The target was a transposase IS200-like domain-containing protein from Candidatus Roizmanbacteria: MPGRTHTFITGGVYHVYNRSIEGKKILTLEALCNKFLQIMWYYRSTASLLRLSNLFRLGNVFKKTYLKTVEDNSTFRVSILAYCLMPTHYHLLLRQNKNGGISHYVSQIQNSFTRYSNVKQKRSGPLFIHRFQSKPVVSDEVFKHVSRYIHLNSYSSGIVDNVFSYAWSSLHEYMEGGNPKWRLCDTVPLLQLFNQDKERYKKFILNNADYQKTLEICKYADRSHL

The starting binder was a nanobody, numbered sequentially along its chain: EVQLVESGGGLVQAGGFLRLSCELRGSTLKDYYIAWFRQAPGKEREFVAGMSGYADYAEFVKGRFTISRDNAKSTVYLQMSSLKPEDTAIYFCARSETRVASLLAAFYDYWGRGTQVTVSS

In silico complex, binder last:
Amino acid sequence: MPGRTHTFITGGVYHVYNRSIEGKKILTLEALCNKFLQIMWYYRSTASLLRLSNLFRLGNVFKKTYLKTVEDNSTFRVSILAYCLMPTHYHLLLRQNKNGGISHYVSQIQNSFTRYSNVKQKRSGPLFIHRFQSKPVVSDEVFKHVSRYIHLNSYSSGIVDNVFSYAWSSLHEYMEGGNPKWRLCDTVPLLQLFNQDKERYKKFILNNADYQKTLEICKYADRSHL
Amino acid sequence: EVQLVESGGGLVQAGGFLRLSCELRGSTLKDYYIAWFRQAPGKEREFVAGMSGYADYAEFVKGRFTISRDNAKSTVYLQMSSLKPEDTAIYFCARSETRVASLLAAFYDYWGRGTQVTVSS
């Protein structure tokens, strides 16, 4: 059964999500979550020609030059706009920058994480449901609410009582004085909708009226369609 | 410094015509993606039409509006026909730094001040 309802368009924004096979908790350990974020950081670049695990074998000078290219925004096949890692699933908000970028990116991050996790935990086989899900973000209103849904997922799923205490989402990149472990997101487009004011975004995140609209816009991502 | 200046708005009766102009000052059109958005009172800005090489149209204006460009004048036009009262809005011109289309206003870097279009019944 196909898991997508349409082809990814370059320039388009998509809510991309997948879950573990059999509901296994594959993203609970700090080391695994950090690795997943490192993998997300690395494979967004078309310059990531080497396996991440092989970087430590490079000479210092070449490695430094190589990583500068990997970090160059002009090489990104996708821009990460938001993310949340949950114990049994992940949510990404991605813009496709290059043709085929989203499909390639998701394949690379899932395959790389699966290899790492299998070796570390002495298992074999896939960790993720074969076909990831996606939904196009077709308006600025939808963009705001999907970002809210993703950033509140740890709270709405009951993992934390305070969403600002959850380390494995991009919410900290959108907060004044935030101290994110990774700087993965292009925060500019979303914050433009809030006059580049992180406090206005925080108020939006906390507003009960916006919560109901977020639920209606993001119903498609509920358990029956993961 | 890049500036986008809209003109051509006004009051028109339902079924009427208008042509909006967006002049880029401080830059040429090049291959930049230039789009028209509109904002009705109490609503978010919404995509109307855009182009770099070939034109894109929102479904609600398809067949009624035509976008075109004049590279020599660094100007993009929106020809509006069969206007309806629900077309009443401030119309904005926007440019992205990229050549890539977007339906989302969030991805446009330069904006004009807008021009008012009012369609009376």

All structures and outcomes here were computed, so statements about binding reflect predicted interface quality, untested by experiment.

The first trial combined Leu103Glu, Leu104Ile and Phe107Tyr in the binder's CDR3 loop and gave a large predicted loss. Leu103 had only grazed the target, but Leu104 had rested on the target's Val13, Val137, Val138, Ser139 and Phe143, and Phe107 on its Val13, Leu81, Arg95, Phe143 and Pro189. The variant could not be placed reliably. Altered branching or an added hydroxyl may have disturbed this largely nonpolar patch.

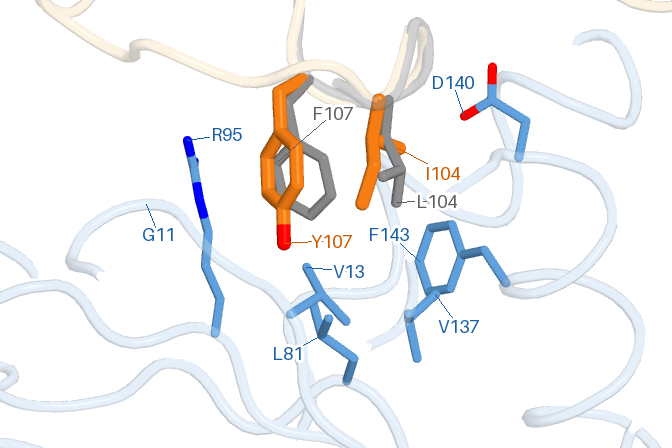
Phe107Tyr and Leu104Ile near the target's Val13, Leu81 and Phe143, with old side chains gray, new ones orange and target residues blue. Each close-up shows one of several predicted models, with close polar atoms joined by dashes; the description keeps to bonds found in a majority of the models.

With Ala101Ser and Phe107Trp, the second trial's variant was predicted to bind far more weakly than the start. Ala101 had merely brushed the target's Gly11 and Arg95, whereas Phe107 had been well surrounded. No dependable pose emerged, and the bulkier indole was the likelier cause.

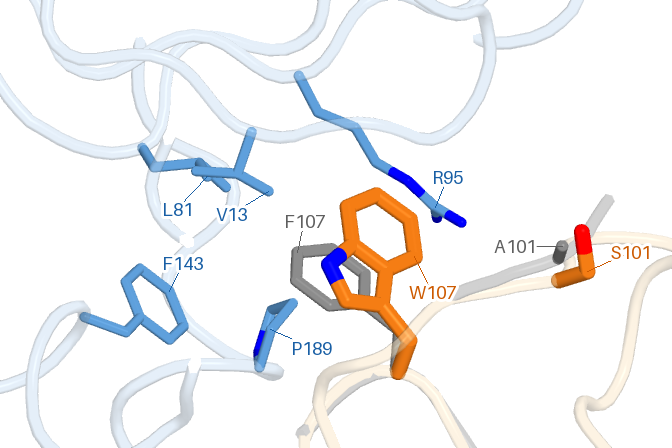
Phe107Trp and Ala101Ser with the target's Val13, Arg95 and Pro189.

The third trial paired Val100Ser with Leu104His, and the predicted effect was strongly negative. Val100 had lain against the target's Thr10, and Leu104 on the nonpolar patch. Both replacements put polar groups where hydrocarbon had been, which could explain why the model found no convincing complex.

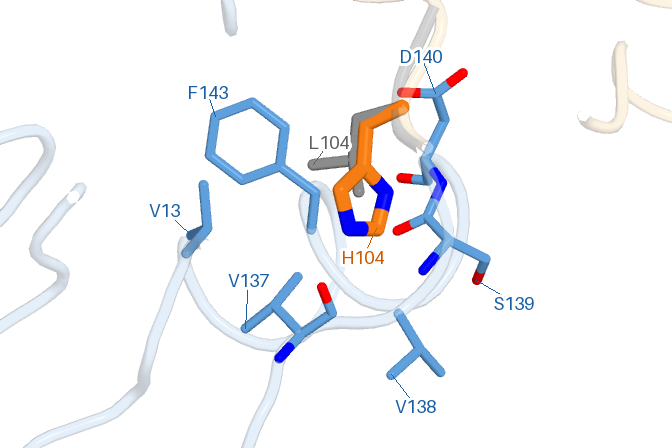
Leu104His among the target's Val13, Val138 and Phe143.

Leu103Lys and Phe107Val, in the fourth trial, made a much poorer predicted binder with no settled pose. Leu103 had little contact to lose, only a glancing one with the target's Val138. Valine was probably too short to fill the space Phe107 had occupied among the target's Val13, Leu81 and Pro189.

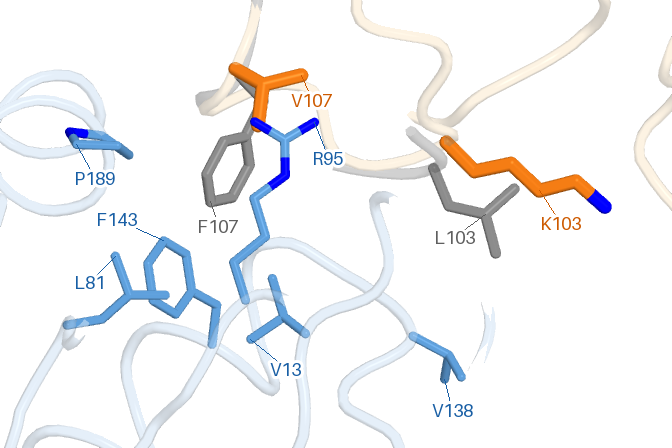
Phe107Val and Leu103Lys with the target's Leu81, Val138 and Pro189.

The fifth trial brought Val100Tyr, Ala101Pro and Leu103Arg into CDR3, giving a predicted gain over the start and a new running best. Tyr100 kept valine's contact with the target's Thr10 and also reached its Asn97, hydrogen bonding to the backbone there. Pro101 touched the target only lightly, Arg103 made no lasting contact, and Leu104 left the target's Val137. Tyrosine's reach or proline's stiffening of the loop may have helped, but their effects were not separated.

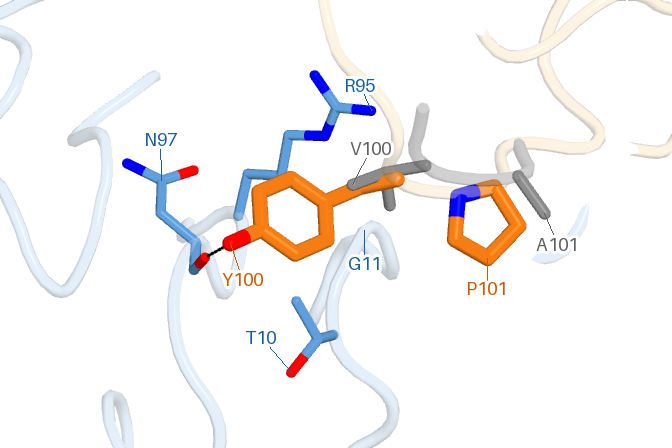
Val100Tyr and Ala101Pro beside the target's Thr10, Arg95 and Asn97.

In the sixth trial, Tyr100His and Leu104Gly produced a large predicted loss against that design, and the binder's placement became uncertain. Histidine may have fallen short of the target's Asn97, while glycine removed the side chain that had lain against the target's Ser139, Asp140 and Phe143.

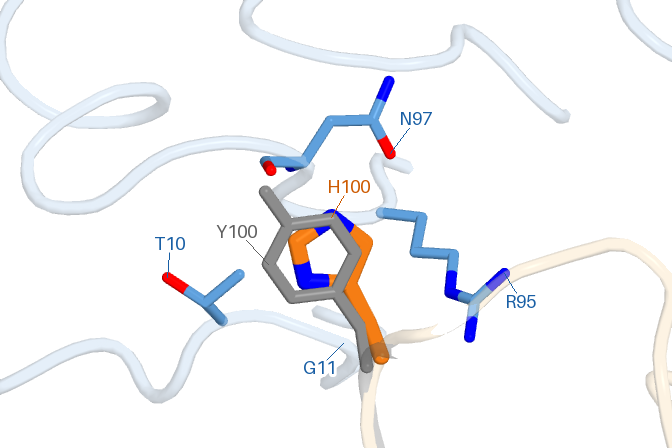
Tyr100His near the target's Thr10 and Asn97.

The seventh trial's variant, with Tyr33Phe in CDR1 and Glu97Tyr in CDR3, was predicted to bind more tightly and became the running best. Position 33 had no steady target contact before or after. Glu97 had none either, but Tyr97 hydrogen bonded to the target's Asp186 and lay against its Asp186, Val188 and Pro189. A neutral donor on a ring plausibly suited this acidic and nonpolar spot better than a carboxylate.

Elsewhere, Tyr100 traded the target's Thr10 for its Ser74, and Ser102 gained a hydrogen bond to the target's Arg95. Leu104 and Phe107 lost their packing against the target's Asp140 and Phe143, respectively.

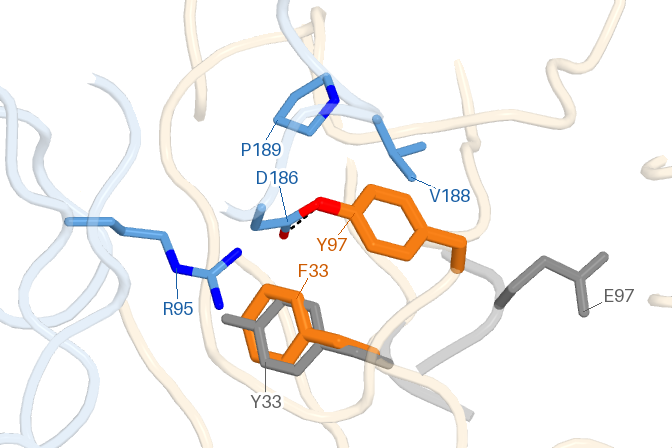
Glu97Tyr and Tyr33Phe with the target's Asp186, Val188 and Pro189.

The eighth trial combined Pro101Glu, Ala105Tyr and Ala106Thr in CDR3, with a strongly negative predicted effect. Pro101 had rested on the target's Thr10, and Ala105 had been peripheral. Ala106 had nestled against the target's Phe143, Pro189 and Leu193, its backbone hydrogen bonded to the target's Asp140 and Gln192. A branched threonine may have crowded that site, though there was no trustworthy pose to confirm it.

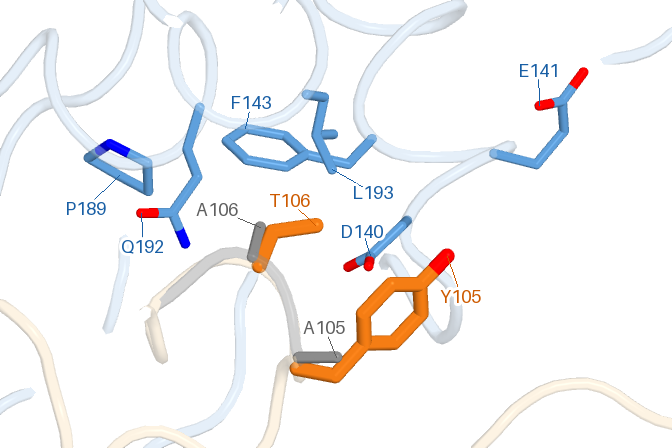
Ala106Thr and Ala105Tyr by the target's Asp140, Phe143 and Gln192.

Phe107Tyr alone, in the ninth trial, gave a large predicted loss and no reliable complex. The phenyl ring had sat among the target's Val13, Leu81, Arg95 and Pro189. Since only a hydroxyl was added, the pocket presumably lacked either room for it or a partner to repay its burial.

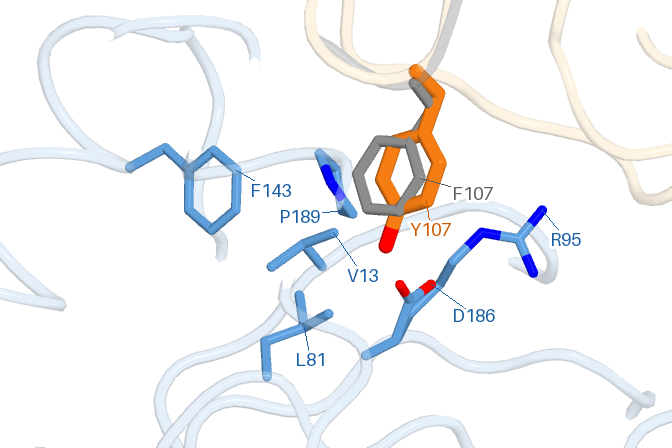
Phe107Tyr among the target's Val13, Leu81, Arg95 and Pro189.

The tenth trial, Leu104Tyr with Ala105Lys, yielded a far poorer predicted binder. Leu104 had fitted against the target's Val13, Val138, Ser139 and Phe143, while Ala105 only skimmed the surface. The variant found no clear position, perhaps because a rigid phenol could not fit where leucine had.

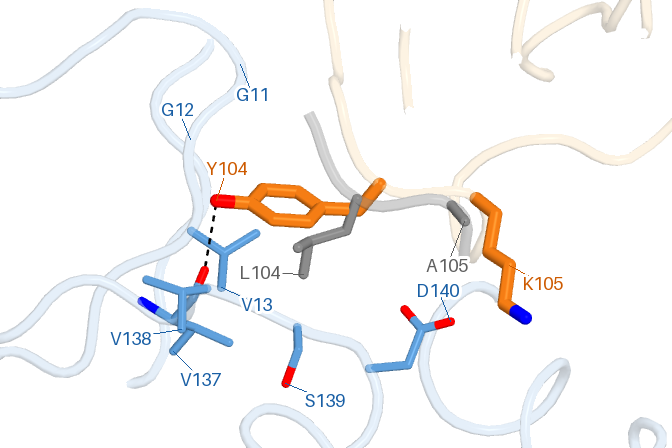
Leu104Tyr and Ala105Lys near the target's Val13, Val138 and Asp140.

For Ile34Met in CDR1 and Gly53Asp in CDR2, the eleventh trial, the predicted effect was positive, and both were carried forward. Neither position held a steady target contact before or after, so the contacts did not explain the result.

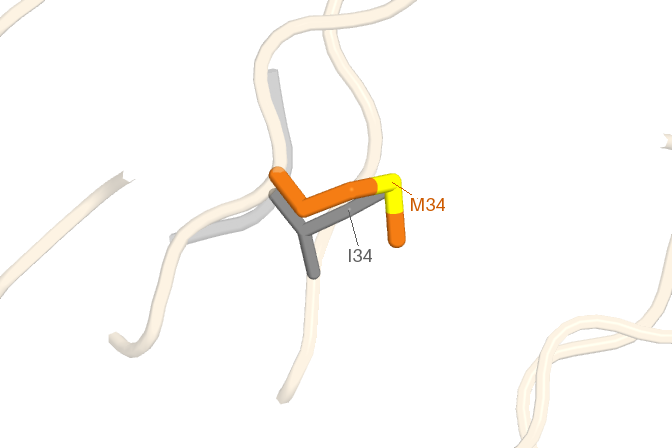
Ile34Met, with no target residue close enough to be drawn.

The twelfth trial introduced Tyr97Phe and Ala106Gly, and the variant was predicted to bind much more weakly than the running best. One replacement removed the hydroxyl that could bond to the target's Asp186, and the other the methyl facing its Phe143, Pro189 and Leu193. Either deletion, or glycine's flexibility, might account for the lack of a credible pose.

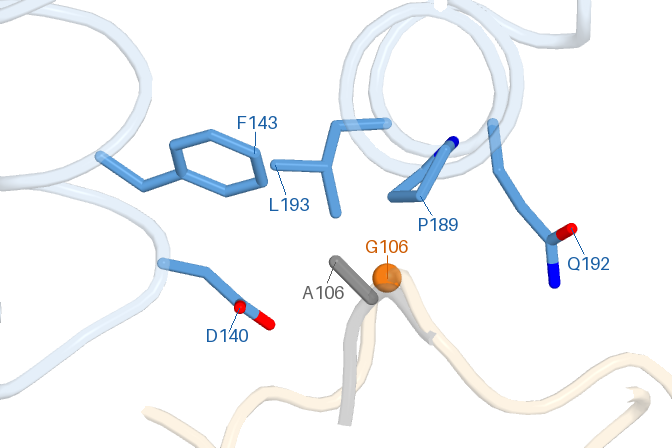
Ala106Gly facing the target's Phe143, Pro189 and Leu193.

Ser102Gly and Ala105Arg in CDR3 gave a predicted gain in the thirteenth trial and joined the running best. Gly102 gave up serine's hydrogen bond to the target's Arg95, and Arg105, like alanine, only brushed the target's Asp140 and Gln192. Tyr100 and Phe107 also lost packing against the target's Arg95 and Leu81, respectively. These contacts offered no explanation, although a positive charge near Asp140 may have been favorable.

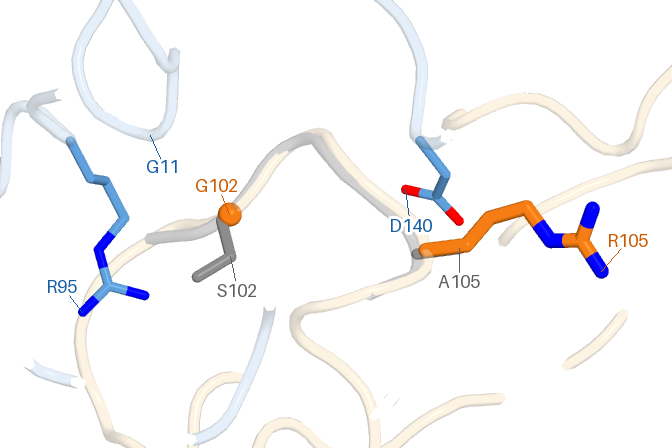
Ala105Arg and Ser102Gly with the target's Gly11, Arg95 and Asp140.

The fourteenth trial, Asp56Tyr in CDR2, produced a better predicted binder, which became the running best. Aspartate had scarcely reached the target's Thr10, whereas tyrosine packed against it. Arg103 now met the target's Ile9 and bonded to the backbone of its Thr10, and Tyr100 gained a hydrogen bond to the backbone of the target's Thr75. The ring may thus have helped both directly and by settling CDR3.

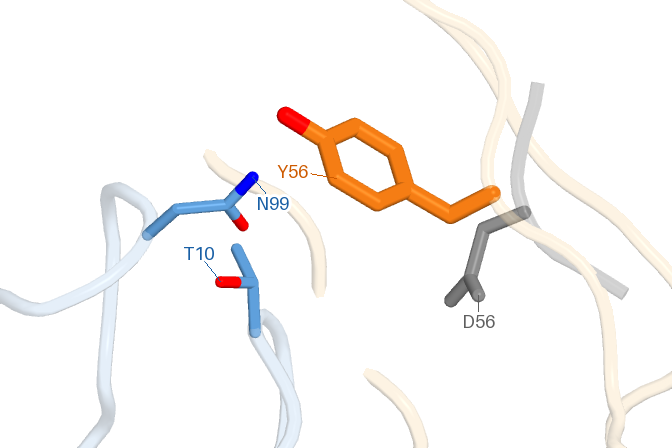
Asp56Tyr beside the target's Thr10 and Asn99.

Tyr100Val, the fifteenth trial, left predicted binding about unchanged, and the running best kept tyrosine. Tyr100 had hydrogen bonded to the target's backbone from Asn73 to Phe76 and packed against its Asn73, Ser74, Phe76 and Asn97. Valine simply leaned on the target's Arg95 and Asn97. Those hydrogen bonds apparently added little net benefit, perhaps because water could satisfy the same groups.

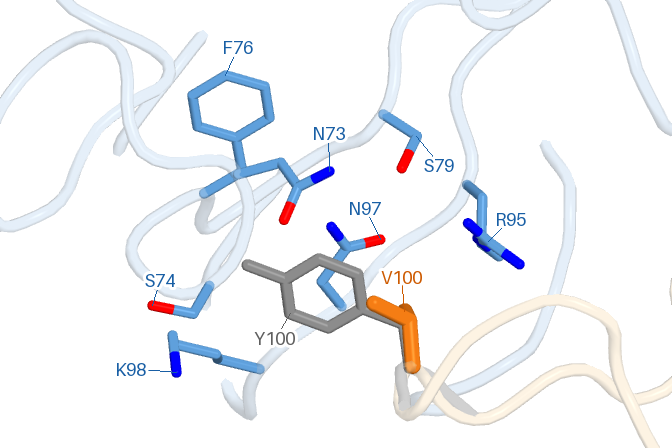
Tyr100Val with the target's Asn73, Ser74, Phe76, Arg95 and Asn97.

In the sixteenth trial, Tyr100Arg and Leu104Asn brought a large predicted loss, with no well-defined complex. Tyrosine's contacts had just appeared dispensable, so a polar amide against the target's Val13 and Phe143 was the more obvious suspect, although arginine may also have fitted badly near the target's Arg95.

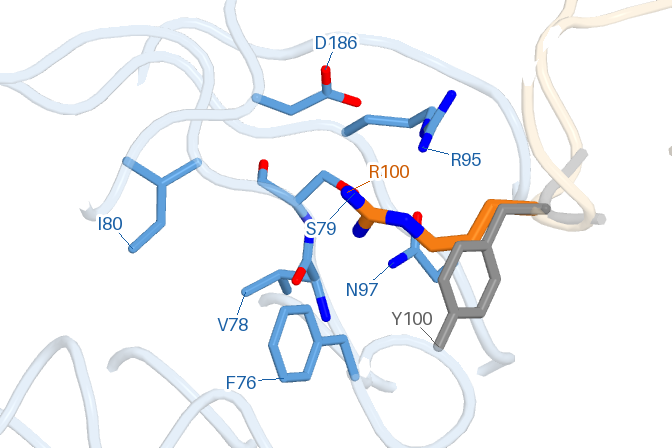
Tyr100Arg near the target's Phe76, Arg95 and Asn97.

The seventeenth trial tested Ala106Tyr alone, and the predicted effect was strongly negative. Tyr106 still hydrogen bonded to the target's Asp140 and packed against its Asp140, Pro189, Gln192 and Leu193, but lost alanine's contact with Phe143 and its bond to Gln192. Leu104 also came away from the target's Val138, Ser139 and Phe143. The large ring seemed to prop the loop off the surface.

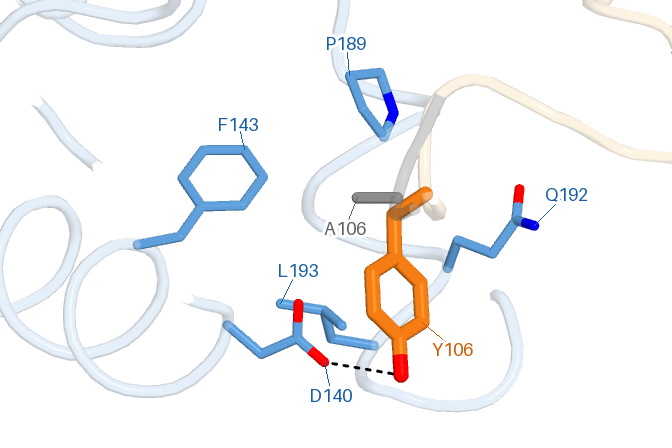
Ala106Tyr against the target's Asp140, Pro189, Gln192 and Leu193.

The best design overall came from the fourteenth trial and was predicted to bind far more tightly than the start. It carried Tyr33Phe, Ile34Met, Gly53Asp, Asp56Tyr, Glu97Tyr, Val100Tyr, Ala101Pro, Ser102Gly, Leu103Arg and Ala105Arg, and its confidently modelled interface included a salt bridge from Arg105 to the target's Asp140.

Its sequence was: EVQLVESGGGLVQAGGFLRLSCELRGSTLKDYFMAWFRQAPGKEREFVAGMSDYAYYAEFVKGRFTISRDNAKSTVYLQMSSLKPEDTAIYFCARSYTRYPGRLRAFYDYWGRGTQVTVSS

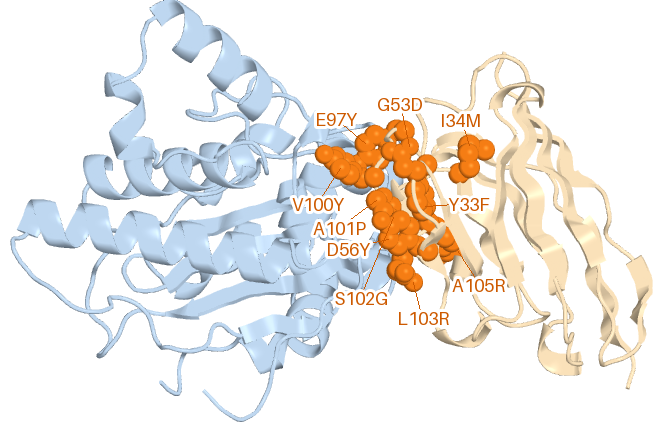
The whole final complex, with the target pale blue, the binder pale orange and side chains that differ from the start as orange spheres.

The predictions favored a closely fitted nonpolar core of binder Leu104, Ala106 and Phe107, laid over the target's Val13, Phe143 and Pro189. Around it they favored Tyr56 against the target's Thr10 and, with less direct evidence, Tyr97 by its Asp186, Arg103 along its Ile9 to Gly11 loop and Arg105 near its Asp140. Binder position 100 accepted tyrosine or valine about equally. The clearest things to avoid were a hydroxyl on the ring at 107 and a bulky side chain at 106, each tested alone. Leucine also looked safest at 104, since every variant that replaced it suffered a large predicted loss, although always alongside other replacements.